Mutating a minibinder against ArsN2

The target is the arsenic resistance N-acetyltransferase ArsN2 from Burkholderiaceae.

Target sequence: MTSSPKSSKTTSNMKIRAARSDDLDAIKALLAENGLPVSDITADLLGDFAVAEDAGGSLVGSVGLELHGPDALVRSLAVARTARSAGLGSRLLAQVEQVARTKSVSDLWLLTMTASEFFGRAGYSVVHRSNAPAALRASHQFAELCAATAVCMQKKL

Starting binder sequence: SEEEEVALAFERLFRFKLERLRELRRRGEISREEFIEAIQFMMAQASRAWRSEEAIERVARMTEEDREEAFEEVLEFLERRRRRQ

Here is the predicted structure of the unmutated complex.
């Protein structure tokens, strides 16, 4: 008797889904463990967030969008240390980019203090912050939460 | 552009410090609260440096040895915090 052929479809332990309002505390804890801002995270903001769950139902990843017409801000991308070797960051980013496409977003923007190489591999380019649309430059992330030193990046969808 | 290159230099420094801080956290040498406070301290450092042309030029020219020395400021912050507790 050979080893039972297990379907490769059963090897994924992580499921990505839309965030719900009752995820708020878990998302804030994940962001804080990753050194990311939490002060503007409210239940209303979560409408365009996605989360990743492990097999036990614990949140191990997050990513969010803020929509501004044809532009959107990618924000709050975080992966728990225990889940980082699984490529989850790329999966979360791809998920939120697909959501942006369904909402007719043409340009994605982000600020990062640490991860420009990761986003660069995902097709984002470093740009001057003044290139961002006025609505984004006025947003809480651009105006107050991220240090002026954060790298601004853009991707055309 | 020169501004984009400066932003990338600041990112290299911040990432270097964060990697060191995460290692301390993983080893249990700092608490979760200390980790979060150190991040906030590092963000304040970056903001102050960004407003100084002299500091911007220094960050842009940092070697790896310079970044190790800059991380010592984070350790000194944590030591001062502990003594006040």
């Amino acid at each position: 008797m050979t080893s039972s052929p297990k379907s490769s479809k059963t090897t994924s332990n992580m499921k990505i889904r839309a965030a719900r309002s009752d995820d708020l505390d878990a998302i804030k804890a994940l962001l804080a463990e990753n050194g990311l801002p939490v002060s503007d995270i409210t239940a209303d903001l979560l409408g365009d967030f996605a989360v990743a769950e492990d097999a036990g139902g614990s949140l191990v990843g997050s990513v969010g969008l803020e929509l501004h017409g044809p532009d959107a801000l990618v924000r709050s991308l975080a992966v728990a240390r225990t889940a980082r070797s699984a490529g989850l960051g790329s999966r979360l980013l791809a998920q939120v980019e697909q959501v942006a496409r369904t909402k007719s977003v043409s340009d994605l923007w982000l600020l990062t203090m640490t991860a420009s190489e990761f986003f660069g591999r995902a097709g984002y380019s470093v740009v001057h912050r003044s290139n961002a649309p006025a609505a984004l430059r006025a947003s809480h992330q651009f105006a107050e939460l991220c240090a002026a030193t954060a790298v601004c990046m853009q991707k055309k969808l | 552009s020169e501004e984009e290159e400066v932003a990338l230099a600041f990112e290299r420094l911040f990432r270097f410090k964060l990697e060191r801080l995460r290692e301390l956290r993983r080893r249990g040498e700092i608490s979760r609260e200390e980790f979060i406070e150190a991040i906030q301290f590092m963000m304040a450092q970056a903001s102050r440096a960004w407003r100084s042309e002299e500091a911007i030029e220094r960050v842009a020219r940092m070697t790896e040895e310079d970044r190790e020395e800059a991380f010592e400021e984070v350790l000194e912050f944590l030591e001062r915090r502990r003594r006040r507790q």

All structures and binding outcomes described here are predicted by computation, and none has been measured at the bench.

1. The first variant puts E3D and F10Y into the binder's first helix, and it ranks lower than the starting design. Binder Glu3 lies against target His128 and hydrogen bonds to it, whereas aspartate, shorter by a methylene, keeps the contact but loses the bond. At binder position 10, tyrosine rests on target Thr149 as phenylalanine does. The cost could come from the lost bond or from the added hydroxyl, and this pairing cannot separate them. The starting design remains the current lead.

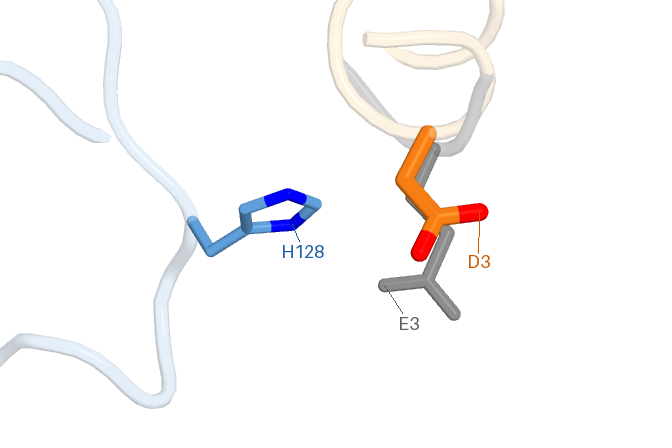
The E3D mutation beside target His128, with the old side chain in gray, the new one in orange and the target in blue. In every panel, a dashed line is a polar contact in that particular model; some don't hold up in repeat predictions, and the text doesn't count them.

2. E4I, also in the first helix, is predicted to be advantageous. Binder Glu4 lies across Val126 and Val127 in a target loop and hydrogen bonds to the backbone of the neighbouring His128. Isoleucine gives up that bond and fits against the same valines and the histidine. A branched hydrocarbon probably suits this largely nonpolar patch better than a carboxylate, which is costly to take out of water. The E4I variant becomes the current lead.

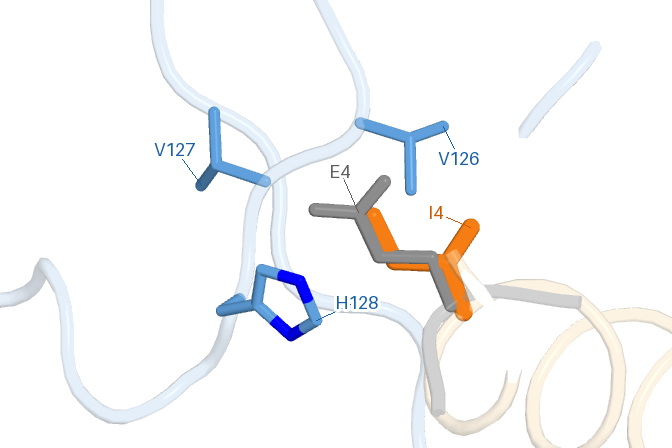
The E4I mutation with target Val126, Val127 and His128.

3. Q45E, in the binder's second helix, is predicted to be tolerated, ranking about level with the current lead. Neither glutamine nor glutamate makes a lasting contact with the target from here, so the new negative charge presumably has little to attract or repel across the interface. The mutation is not kept.

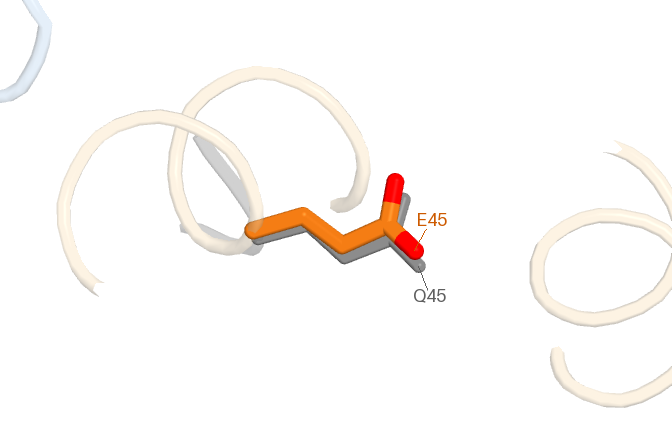
The Q45E mutation, with no target residue near enough to be drawn.

4. Pairing R15K in the first helix with W50Y in the second leaves the ranking essentially unchanged. Binder Arg15 touches target Thr114 and hydrogen bonds to its backbone, while lysine stays in contact without the bond. Tyrosine at binder position 50 covers the same target loop residues as tryptophan, Ala148 and Thr149, and binder Met43 picks up a contact with target Cys146. Both mutations preserve the character of the side chain, positive in one case and aromatic in the other, which may be why the pair is accommodated. Neither is carried forward.

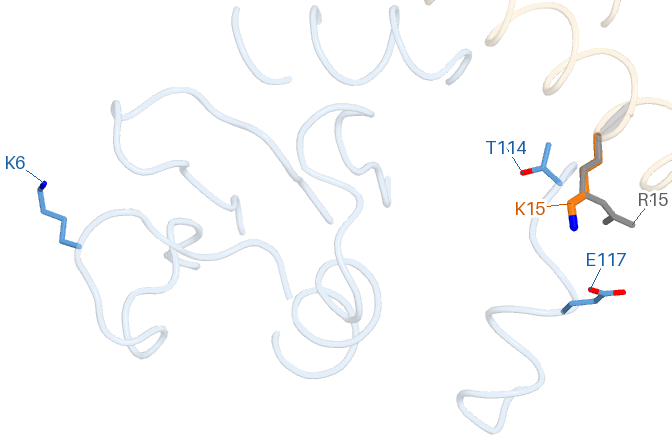
The R15K mutation with target Lys6, Thr114 and Glu117.

5. With I4A and W50Y together, the modelled interaction gets much weaker. Binder Ile4 spans target Val126, Val127 and His128, but alanine only grazes Val126. Binder Tyr50 again retains the contacts with target Ala148 and Thr149. Since W50Y is tolerated alongside R15K, suspicion falls mainly on the loss of nonpolar bulk at position 4, although I4A is not tested alone. The current lead stands.

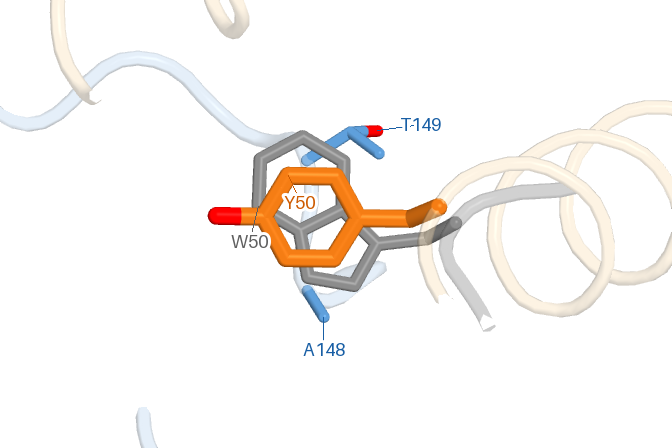
The W50Y mutation beside target Ala148 and Thr149.

6. The next variant carries R22Q in the first helix, and the predicted effect is strongly negative. Binder Arg22 sits close to target Arg84, so one might expect a neutral side chain to help by relieving the repulsion. However, the binder settles into a different pose, in which its Gln22 just brushes target Cys146. The result may therefore reflect the altered docking more than the local chemistry, and the contacts do not show why the binder moves. The variant is set aside.

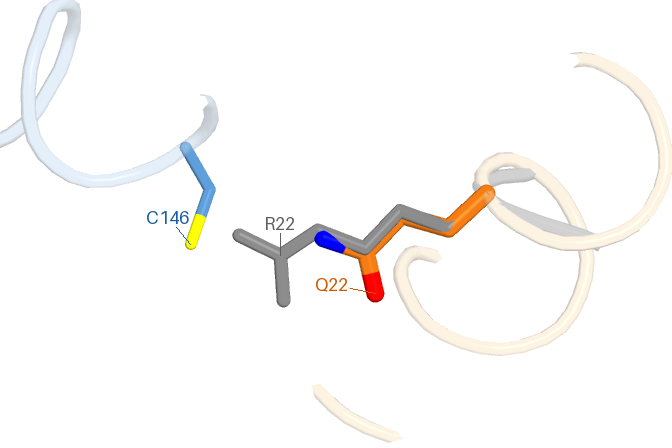
The R22Q mutation near target Cys146, with the old binder superimposed on the new pose.

7. I39V, in the second helix, comes out roughly even with the current lead in silico. Binder Ile39 rests on target Gly35, a loop residue with no side chain to cover its backbone, and valine still reaches it despite being a carbon smaller. Elsewhere, binder Arg26, Phe35 and Met43 gain contacts with target Arg81, Gly35 and Cys146, respectively, without any net benefit. Either branched side chain seems adequate here, and the binder keeps Ile39.

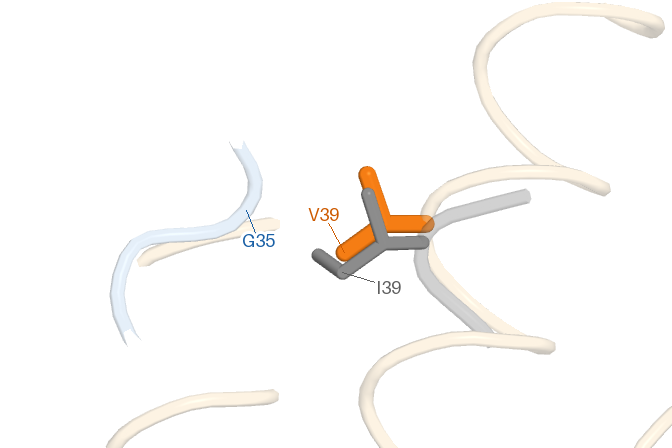
The I39V mutation against target Gly35.

8. A variant combining F10Y in the first helix with A46N in the second underperforms in silico. Binder Ala46 only skims target Met113 and Thr149, whereas asparagine presses against the methionine and hydrogen bonds to the threonine. Binder Tyr10 keeps the phenylalanine's contact with that same threonine, and binder Arg25 now comes near the like charge of target Arg81. That repulsion, or the burial of new polar groups, could outweigh the added bond. F10Y has now appeared in two lower-ranking variants, but each time with a partner, so its own share is uncertain. Both mutations are dropped.

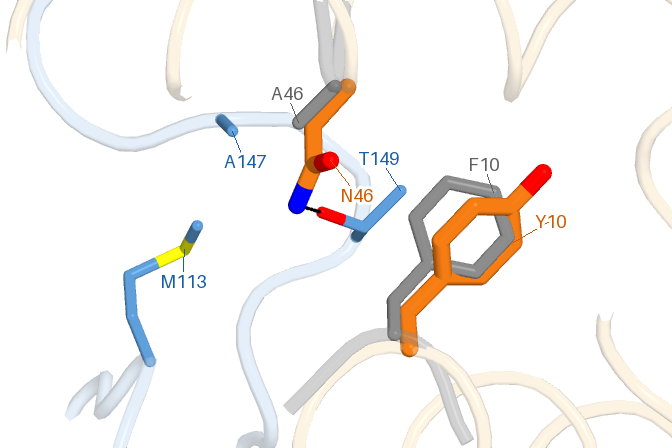
The A46N and F10Y mutations with target Met113, Ala147 and Thr149.

9. R25L, in the first helix, is predicted to be damaging. Binder Arg25 forms a salt bridge with Glu33 on a target helix, and leucine, shorter and uncharged, finds no stable partner. The contact between binder Ile36 and target Ala32 also disappears. The likely reading is that the charge pair helps hold this part of the binder against the target helix. The current lead retains its arginine.

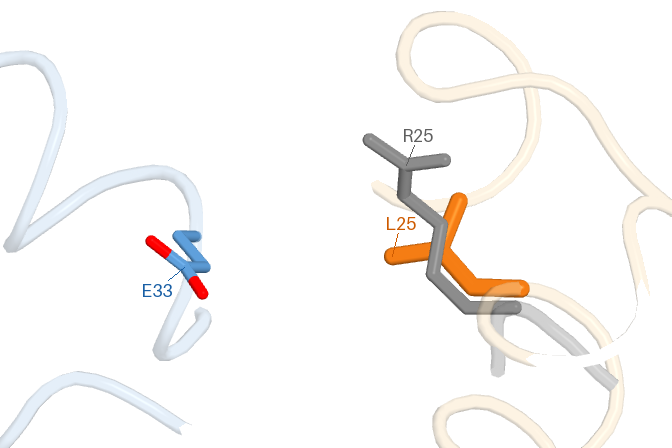
The R25L mutation next to target Glu33.

10. The single mutation I4G ranks far lower than the current lead. With no side chain, glycine makes only a glancing contact with target Val126, leaving behind isoleucine's contacts with target Val127 and His128. Glycine may also loosen the start of the binder's first helix. Alanine favors helices, though, and the variant containing I4A also falls sharply, so lost nonpolar packing is the simplest explanation for both. Binder Ile4 stays.

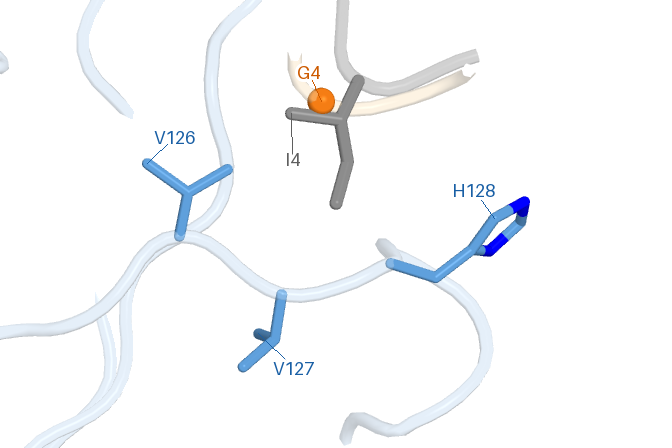
The I4G mutation alongside target Val126, Val127 and His128.

11. When V6A and R22Q are made together in the first helix, the modelled interaction gets stronger. Binder position 6 has no persistent target contact as either valine or alanine. Gln22 removes the binder's positive charge near target Arg84 and lightly touches that residue, along with target Glu33 and Asn34. Binder Arg26 gains a contact with target Arg81, and binder Met43 extends to target Cys146 and Ala147, while binder Glu3 loses its hydrogen bond to target His128. Relief of repulsion is plausible but cannot be the whole story, because R22Q alone, on the same background, changes the pose and ranks far lower. The contacts do not explain how V6A makes that difference. Both mutations join E4I in the current lead.

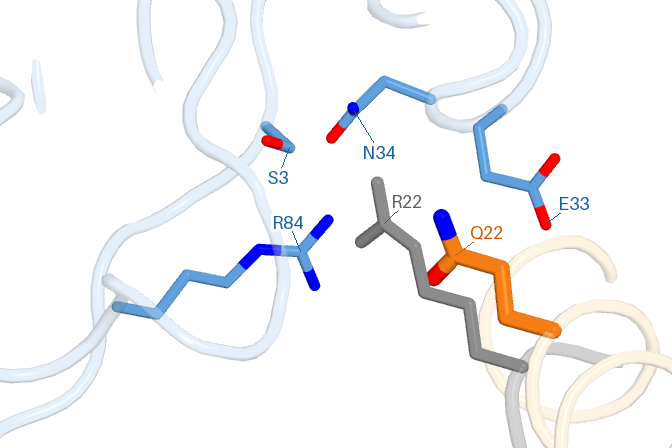
The R22Q mutation with target Ser3, Glu33, Asn34 and Arg84.

12. For S47Q with W50Y, both in the second helix, the predicted effect is negative. Binder Ser47 scarcely reaches target Ala147 and Ala148, while the longer glutamine hydrogen bonds to the Ala148 backbone. Binder Trp50 contacts target Thr149 in the current lead, and tyrosine adds target Ala148. Binder Glu3 regains its bond to target His128 and binder Ala7 meets target Val151, but binder Met43 loses touch with target Ala147. The larger residue at position 47 may disturb the fit against this loop, although the contacts, mostly gains, offer no clear explanation. The current lead is unchanged.

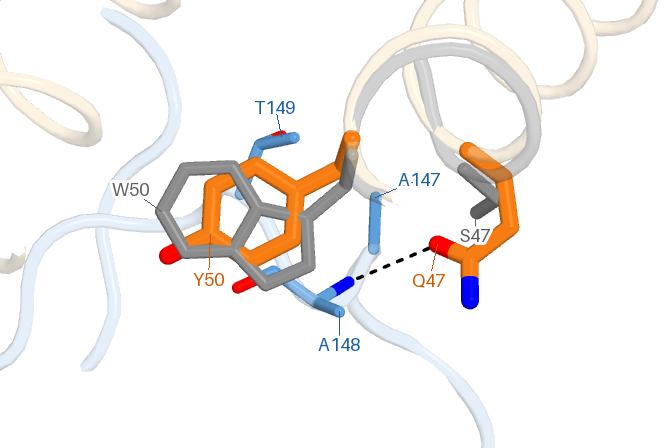
The W50Y and S47Q mutations with target Ala147, Ala148 and Thr149.

13. E5L in the first helix and W50R in the second give a variant that underperforms by a wide margin in silico. Binder position 5 does not steadily engage the target before or after. Arginine at position 50 still meets target Thr149, but it replaces a broad aromatic surface with a flexible, charged chain. Binder Met43 comes away from target Met113, and binder Arg26 brings its charge close to that of target Arg81. The bond from binder Glu3 to target His128 and the contact of binder Ala7 with target Val151 appear again without rescuing the variant. W50R is the likelier cause because it lies in the interface, but E5L cannot be excluded, and neither is adopted.

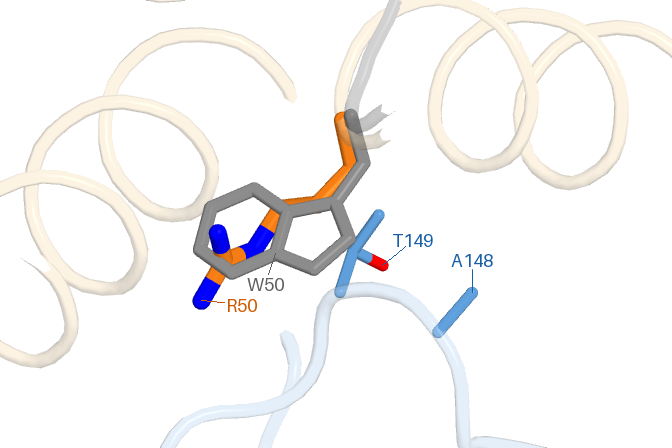
The W50R mutation near target Ala148 and Thr149.

14. E11I and F14Y, about a turn apart in the first helix, are together predicted to be severely damaging. Binder Glu11 nestles among target Met113, Thr114, Ser116 and Val151, hydrogen bonding to the backbone of target Ala115 and Ser116 and to the serine's side chain. Binder Phe14 lies alongside, on target Met113 and Thr114. The variant cannot be placed reliably on the target, so there are no new contacts to interpret. A carboxylate is well suited to backbone amides where a loop enters a helix, as the target's does here, and an isoleucine side chain cannot accept hydrogen bonds. That loss is a plausible cause, though the new tyrosine hydroxyl may contribute. The variant is discarded.

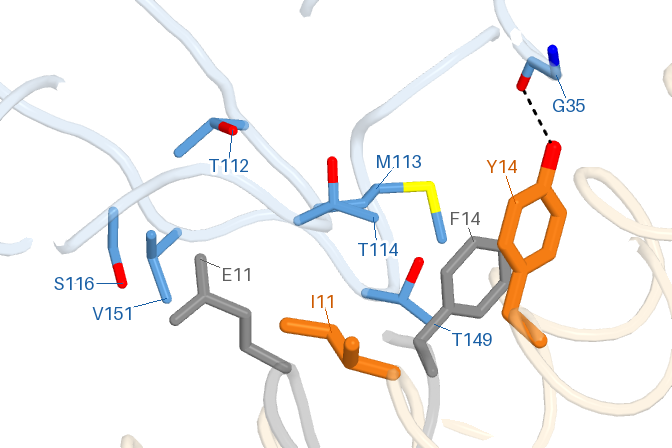
The E11I and F14Y mutations amid target residues including Met113, Thr114, Ser116 and Val151.

15. With M43K in the second helix, the design ranks much lower than the current lead. Binder Met43 sits against target Met113, Cys146 and Ala147, a nonpolar group that suits its flexible, uncharged side chain. The variant docks differently, with lysine lying against target Thr149 and hydrogen bonding to its backbone. Burying a charge in the methionine's place is probably unfavorable, and the new bond does not appear to compensate. Binder Met43 is retained.

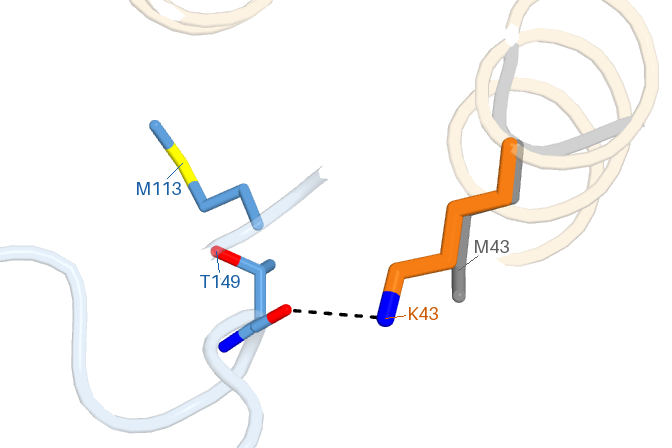
The M43K mutation with target Met113 and Thr149, the old binder overlaid on the new pose.

The best design overall is variant 11, which carries E4I, V6A and R22Q. It ranks far higher than the starting design, and its interface is predicted with confidence.

Final binder sequence: SEEIEAALAFERLFRFKLERLQELRRRGEISREEFIEAIQFMMAQASRAWRSEEAIERVARMTEEDREEAFEEVLEFLERRRRRQ

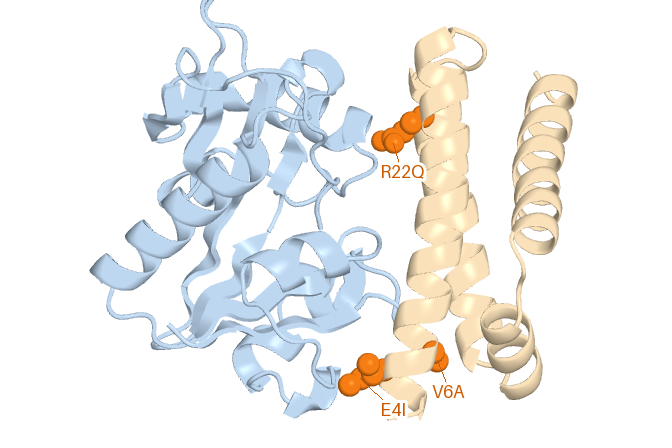
The whole final complex, with the target in pale blue, the binder in pale orange and the side chains that differ from the start as orange spheres.

Against ArsN2, the predictions favor nonpolar packing on the target's loops, supported by well-placed polar groups. The clearest preference is for a substantial hydrophobic side chain, such as isoleucine, at binder position 4, covering target Val126, Val127 and His128. Further along that helix, binder Glu11 and Phe14 are best kept, though they are tested only as a pair: the carboxylate bonds to target Ala115 and Ser116, and the ring covers target Met113 and Thr114. Binder position 25 favors a positive side chain facing target Glu33, which also pairs with the untested binder Arg32.

On the binder's second helix, the models favor methionine at position 43 against target Met113, Cys146 and Ala147, and accept isoleucine or valine at position 39 over target Gly35. Aromatic rings at binder positions 10 and 50 appear to suit target Thr149, with phenylalanine the safer choice at 10. Glutamine at binder position 22, near target Arg84, is favored only in company with V6A.

The predictions argue against shrinking binder position 4, putting lysine at 43 or removing the salt bridge at 25, and, less certainly, against arginine at 50 or larger polar residues at 46 and 47. An extra hydrogen bond to the target loop around Ala148 and Thr149 is not enough to recommend a mutation, since every variant that gains one ranks lower.